# Tuning a nanobody against a bacterial thioesterase

Target, a thioesterase from a Dehalococcoidia bacterium: MTARTEPTAGGNQETARRSDYSLVVRIATRWNDYDMLGHVNNVEYYRYFEIIVLTSLARAGLNWRQDSIIPFTVENHCCFRRPLMPVDTMDGCFRIARIGRSSATYELGLFMPNDETPSTYGYFIHVFVDRHTERPAEIPDAIRTSFDAHRTRRDRRDPESIGASALFPAAVHAP

Starting nanobody: EVQLVESGGGVVQPGGSLRLSCVASRITSGIGTMAWYRQTPGNQRDWLATILPLGSAYYADSVKGRFTVSRDNAKNTVYLQMNSLRPEDTALYYCRDNRHGYWGQGTLVTVSS

A model of the two together, with the target as the first chain:
């Protein structure tokens, strides 16, 4: 097991409720997402999380085709509480656990219709870089401002509460 | 649609080395950000390393200094050089296409004396 520190800025994600998230993205499921037994394949949960994050970034003003500073996913993690049952749509919930100079940690939850606790929860860590050099770059002001509105309450009170450096180990080298 | 195939796993003694490969096929625009994970029975997949399109790399603390990720974009291939292997490195190793969310089927690495 890696000795990395899990994000704790949003509290225990396992017990997080829908109201603990500040942004909701409706996710349409596809019938191809389910296996022969009617269960969502485990790898599809990462795709759902990516939809939430990319949608949230687009709402924050990211234009990945034109912007010179863009995020890359460095690390992600999914914890499965219970199987996703066949539904047409579900809610992808998003909150900011931490914003650093060039990195951000998102906490995510997948909620079945009418559920107040997530079926799946997890986190994504992004590093913002200059797209041409891949050197870390400061998160653009417009995105930072939008993300500040979606921070968890703990993060808003104490941005140092989870040892952010342990969550964002510096790149060991840039080639 | 994109297929990722890992290879290079096997049995090795502690302190030994292995190089894993991940070849992407059915791809039209080249590979983007790629990552390596590993999994032991009954556990979630653990992130190990990520490599960006131009070669910038990030590592989990547990493998820093022992593992090196690299890429050959002309071959749509990513490599994981694993040195100073330890018994706790025994796992099924997966590559992942972070842009599209696809996983390979995995290659087994066993470190035992």
């Amino acid at each position: 097991m890696t000795a990395r520190t899990e994000p704790t800025a949003g509290g225990n994600q396992e017990t997080a409720r829908r109201s603990d998230y500040s942004l909701v993205v409706r996710i349409a499921t596809r019938w191809n997402d389910y296996d022969m037994l009617g269960h969502v394949n485990n790898v599809e949960y990462y795709r759902y999380f990516e939809i939430i994050v990319l949608t949230s970034l687009a709402r924050a003003g990211l234009n990945w085709r034109q912007d010179s500073i863009i995020p890359f996913t460095v690390e992600n993690h999914c914890c499965f509480r219970r199987p996703l049952m066949p539904v047409d749509t579900m809610d992808g919930c998003f909150r900011i656990a931490r914003i650093g100079r060039s990195s951000a940690t998102y906490e995510l939850g997948l909620f079945m219709p009418n559920d107040e606790t997530p079926s799946t929860y997890g986190y994504f860590i992004h590093v913002f870089v200059d797209r041409h050099t891949e050197r870390p770059a400061e998160i653009p002001d417009a995105i930072r401002t939008s993300f500040d509105a979606h921070r968890t309450r703990r993060d808003r009170r104490d941005p140092e509460s989870i040892g952010a450096s342990a969550l964002f180990p510096a790149a060991v080298h840039a080639p | 649609e994109v297929q990722l195939v890992e290879s290079g796993g096997g049995v090795v003694q502690p302190g030994g080395s292995l190089r894993l490969s991940c070849v992407a096929s059915r791809i039209t625009s080249g590979i983007g950000t790629m990552a390596w994970y590993r999994q032991t029975p009954g556990n979630q997949r653990d992130w190990l390393a990520t490599i960006l399109p131009l070669g910038s790399a990030y590592y989990a603390d547990s493998v820093k200094g022992r593992f090196t990720v690299s890429r050959d974009n002309a071959k749509n291939t990513v490599y994981l050089q694993m040195n100073s292997l330890r018994p706790e490195d025994t796992a099924l190793y997966y590559c992942r296409d972070n842009r599209h969310g696809y996983w390979g089927q995995g290659t087994l690495v066993t470190v035992s004396s």

The site centred on the target strand from Phe72 to Asn76, with helical Tyr46 and loop residue Glu134 nearby. The nanobody met it through CDR2, CDR3 and framework residues including Tyr37 and Trp47. Numbering runs sequentially along each chain rather than following an antibody scheme. All structures and binding verdicts here were computed, and none was checked by experiment.

## CDR3 and the central strand

The N98K mutant was predicted to bind worse than the starting nanobody. Asn98 in CDR3 had hydrogen-bonded to the backbone of target Thr73, and with lysine the complex could not be modelled reliably. A short amide may suit that backbone better than a long, charged chain.

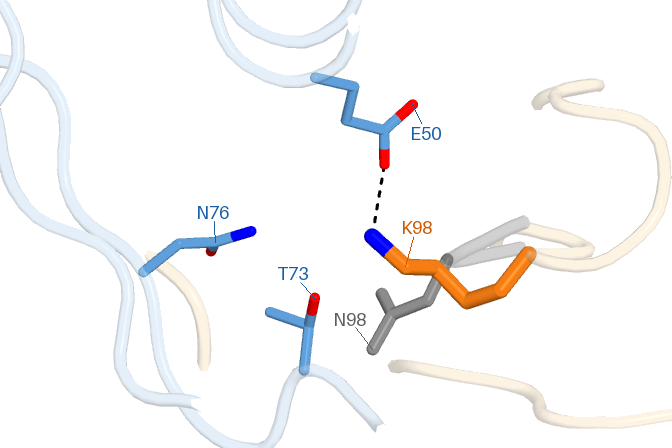
N98K near target Glu50, Thr73 and Asn76, with the old side chain gray, the new one orange and target residues blue. Only one of the repeated predictions is pictured each time, with dashes for its possible hydrogen bonds; some don't hold up in repeat predictions, and the text doesn't count them.

## CDR2 and the surface around Phe72, Val74 and Glu134

With L52R, predicted binding became far worse. Leu52 had rested against target Phe72 and Glu134, whereas the arginine mutant found no dependable pose. Despite the nearby acid, this spot seemed to favor a compact hydrophobic group.

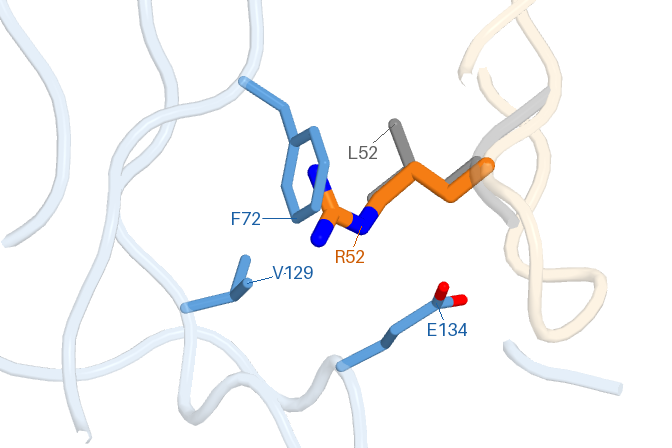
L52R overlaid on the earlier pose, with target Phe72, Val129 and Glu134.

A57R left predicted binding about the same. Neither side chain touched the target consistently, although the pose shifted and the binder's Ser56 lost hydrogen bonds to target Glu134. The starting sequence remained the working design.

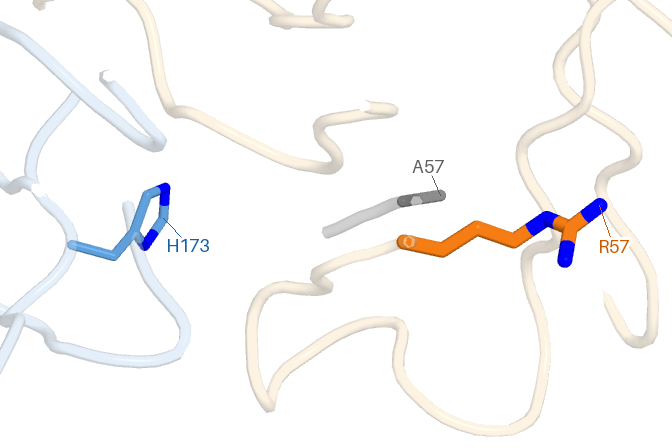
A57R with target His173.

Y58P was predicted to bind better and became the working design. Tyr58 had lain against target Val74 and Val127; proline kept Val74 and met Leu167 and Phe168, all nonpolar partners. As the pose moved, the binder's Leu52 reached target Val129, Arg96 hydrogen-bonded to Tyr46, and Arg99 touched Glu50. The benefit may therefore have come partly from repositioning.

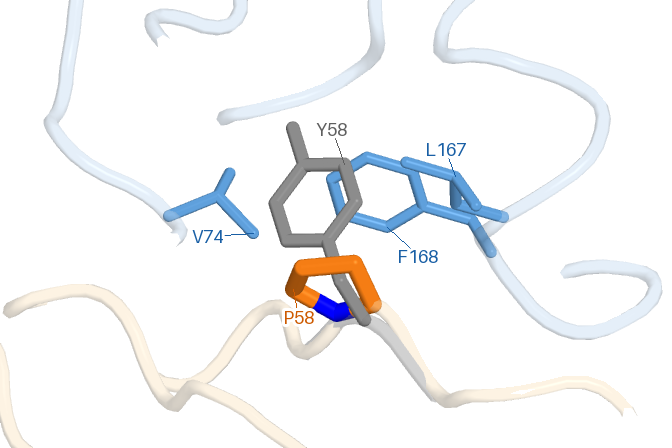
Y58P with target Val74, Leu167 and Phe168, the old binder overlaid on the new pose.

Adding S56T gave a mutant predicted to bind worse. Threonine kept most of serine's hydrogen bonding to target Glu134 and gained contact with Phe168, but a bond to the Glu134 backbone disappeared as the pose shifted. The extra methyl group may have disturbed the local fit.

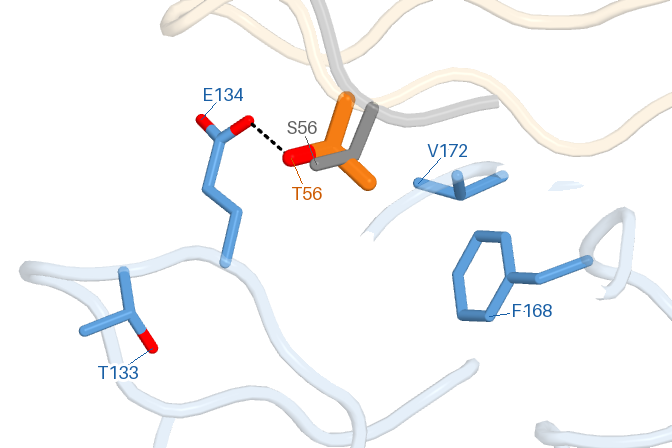
S56T with target Thr133, Glu134, Phe168 and Val172.

The P53L mutant was predicted to bind far worse. Pro53 had sat against target Phe72, and leucine left the model without a trustworthy arrangement. Proline's ring both packs against aromatics and restrains the backbone, and either role could have mattered.

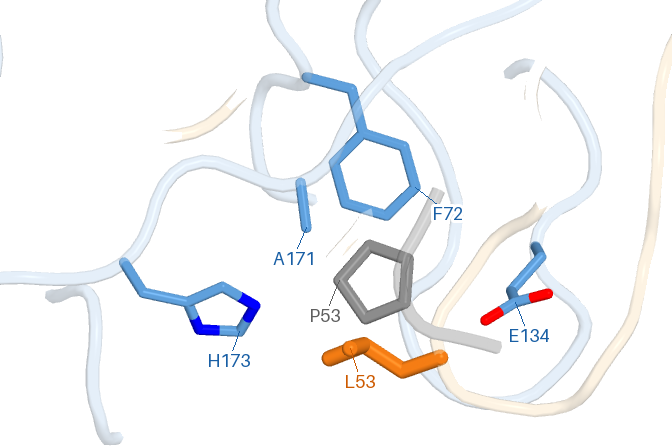
P53L with target Phe72, Glu134, Ala171 and His173.

For P53I, the prediction was also far worse binding, with no reliable pose to replace proline's contact with target Phe72. Two hydrophobic replacements faring so poorly suggested that proline supplied shape as well as a nonpolar surface.

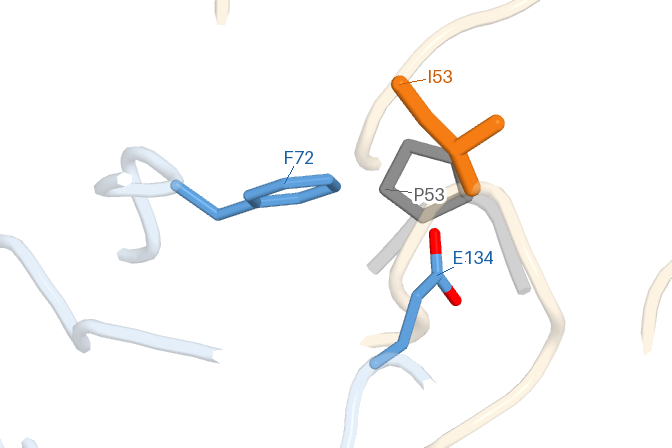
P53I with target Phe72 and Glu134.

G55H made predicted binding far worse. The backbone of Gly55 had hydrogen-bonded to target Glu134, while the histidine mutant could not be placed with confidence. This turn probably needed glycine's small size or its freedom of backbone angles.

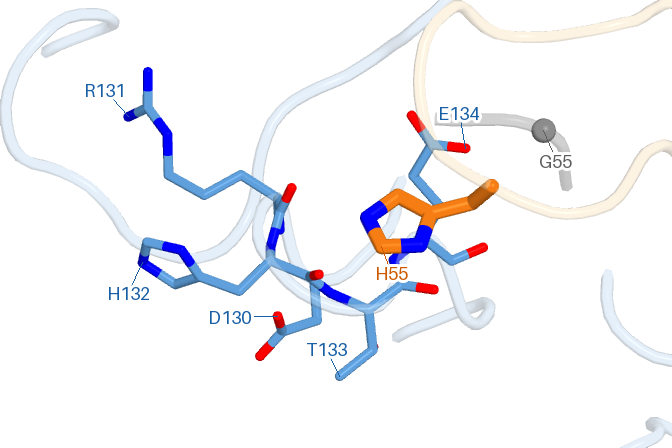
G55H overlaid on the earlier pose, beside the target loop from Asp130 to Glu134.

## CDR2 and CDR3 across the site

The triple mutant L54R/S56T/R96F was predicted to bind better, and all three substitutions were carried forward. Arg54 kept leucine's contacts with target His132 and Glu134 and added a hydrogen bond to the His132 backbone. Thr56 retained serine's bonds to Glu134 and touched Phe168. In CDR3, Phe96 gave up arginine's hydrogen bonds to target Tyr46 and Asn76 but still packed against both.

In the shifted pose, the binder's Tyr37 gained bonds to target Asn76, and Asn98 traded bonds with Val74 and Asn76 for one with Tyr46. Leu52 lost target Val129. No single substitution could be credited, and S56T alone had been unfavorable.

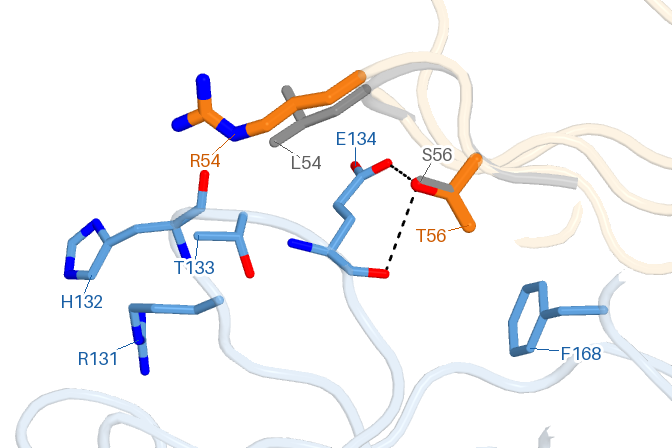
S56T and L54R with target Arg131, His132, Thr133, Glu134 and Phe168.

P58F was predicted to bind better still and joined the working design. Proline had been touching target Val74 and Leu167; after a change in pose, phenylalanine covered Val74, Val127 and Pro136. Its broad ring plausibly filled this hydrophobic patch well. Both proline and phenylalanine lacked the original tyrosine's hydroxyl, which may have been unwelcome there.

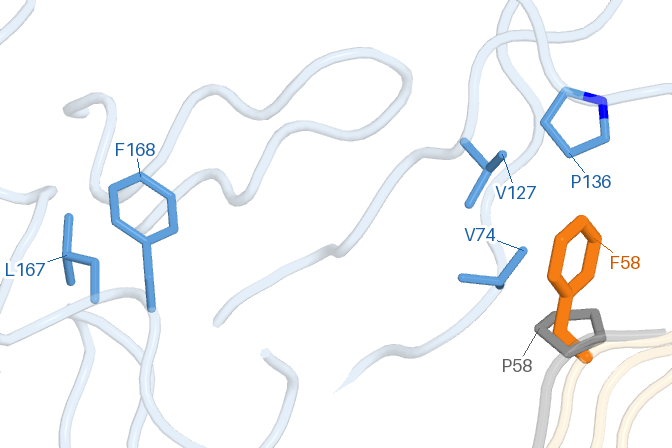
P58F with target Val74, Val127, Pro136, Leu167 and Phe168.

The T50I substitution led to far worse predicted binding and no credible pose. Thr50 in CDR2 had both packed against target Val74 and hydrogen-bonded to its backbone. Isoleucine is bulkier and has no hydroxyl, so it probably left that backbone without a partner.

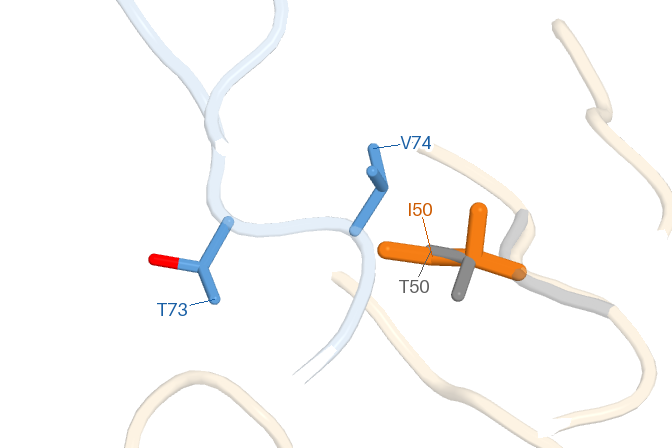
T50I overlaid on the earlier pose, with target Thr73 and Val74.

F96T was predicted to bind worse. Phenylalanine had leaned on target Tyr46 and Asn76, but threonine made no lasting contact. The pose moved, costing the binder's Tyr37 a bond to Asn76 and Asn98 its bonds to Tyr46 and Thr73. A new salt bridge from Arg99 to target Glu50 did not compensate. Position 96 apparently needed the reach that arginine and phenylalanine shared.

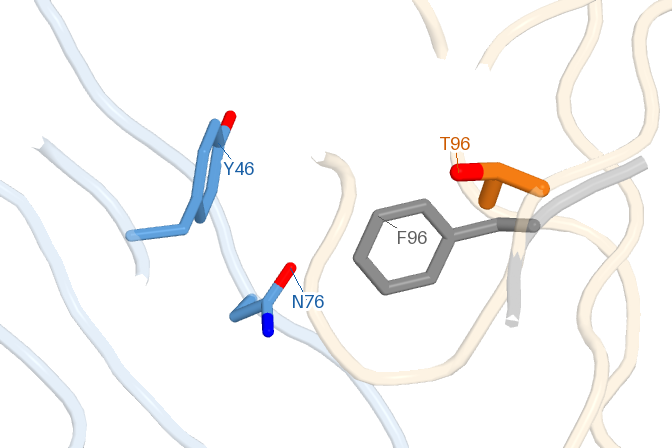
F96T with target Tyr46 and Asn76.

Together, P53I/G55A/F96A were predicted to bind far worse. Ile53 exchanged proline's packing on target Phe72 for a backbone bond to Glu134. Ala55 only grazed Glu134, which glycine had bonded, and Ala96 lost hold of Tyr46 and Asn76. In the altered pose, the binder's Tyr37 and Asn98 also lost bonds to those last two residues, despite new contacts along the strand. Blame could not be divided, though P53I had already fared badly alone.

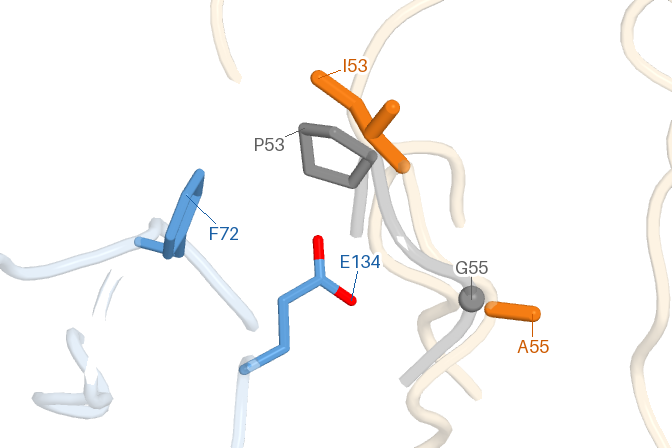
P53I and G55A with target Phe72 and Glu134.

## The edge of CDR3 and the main contact patches

Predicted binding was essentially unchanged by R99K, which was not kept. The pose shifted, but lysine, like arginine, merely brushed target Glu50. The swap preserved the charge at what appeared to be a peripheral position.

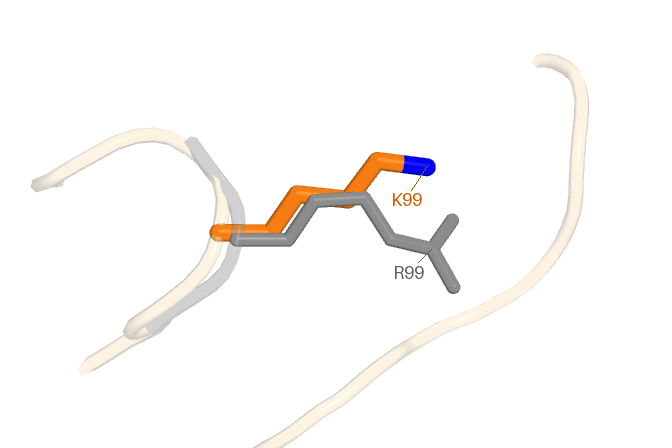
R99K, with no target residue close enough to be drawn.

The T50G/T56R/N98W mutant was predicted to bind far worse and had no well-defined pose. It replaced three residues that had hydrogen-bonded to the target: Thr50 to Val74, Thr56 to Glu134, and Asn98 to Thr73 and Tyr46. A missing hydroxyl or crowding by the larger side chains could have been responsible, but their effects were not separable.

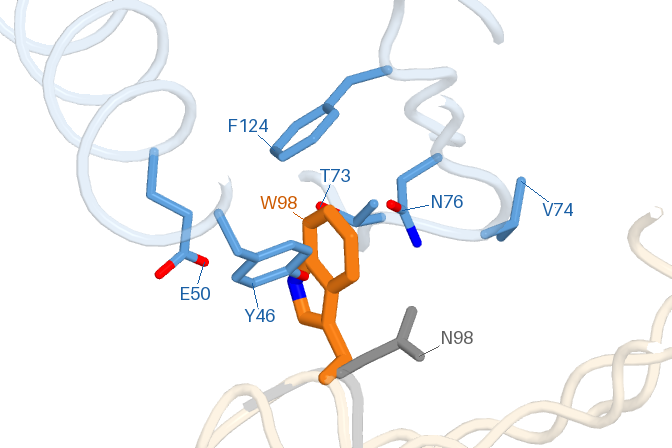
N98W overlaid on the earlier pose, with target residues including Tyr46, Thr73, Val74 and Asn76.

L52Y/R54Y/R99N also produced far worse predicted binding, with no convincing model of the complex. Leu52 had packed on target Phe72 and Glu134, Arg54 had held Glu134, and Arg99 had scarcely reached Glu50. Two tyrosines may have crowded CDR2, although none of these substitutions was tested alone.

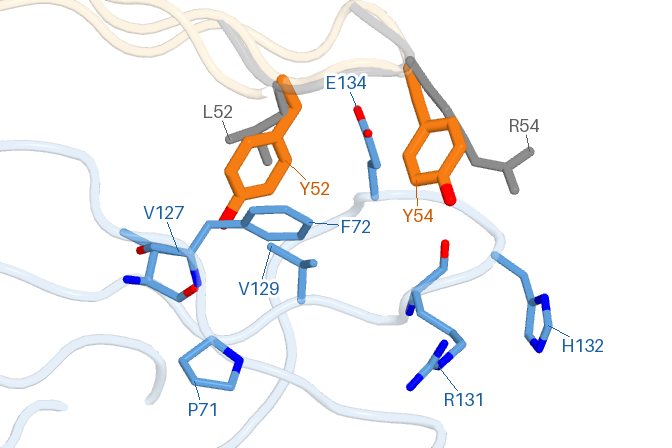
L52Y and R54Y overlaid on the earlier pose, with target residues including Phe72, Val129, His132 and Glu134.

## The whole interface

The best design carried L54R/S56T/Y58F/R96F. It had a confidently modelled interface and was predicted to bind far better than the starting nanobody.

Final nanobody: EVQLVESGGGVVQPGGSLRLSCVASRITSGIGTMAWYRQTPGNQRDWLATILPRGTAFYADSVKGRFTVSRDNAKNTVYLQMNSLRPEDTALYYCFDNRHGYWGQGTLVTVSS

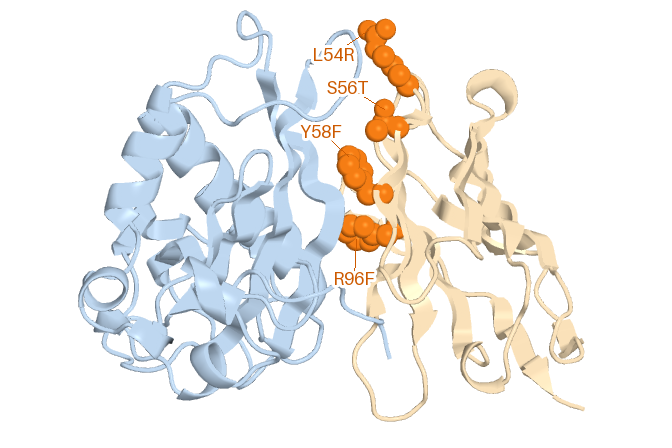
The final complex, with the target pale blue, the binder pale orange and side chains that differ from the start as orange spheres.

The predictions favored a binder that satisfied the backbone of the target's central strand: Thr50 and Trp47 bonded to Val74, Asn98 to Thr73, and Tyr37 to Asn76. Small polar side chains suited binder positions 50 and 98. Target Glu134 was held by the backbone of binder residues 54 to 56 and a hydroxyl at 56, with glycine preferred at 55.

Around these bonds, the models favored nonpolar packing: the binder's Leu52 and Pro53 on target Phe72, Phe58 on Val74, Val127 and Pro136, and a large residue such as Phe96 on Tyr46 and Asn76. The changes to avoid were replacing Pro53, enlarging Gly55, removing the Thr50 hydroxyl, shrinking residue 96, and placing long cationic side chains at 52 or 98. The substitutions tried singly at 57 and 99 made little predicted difference.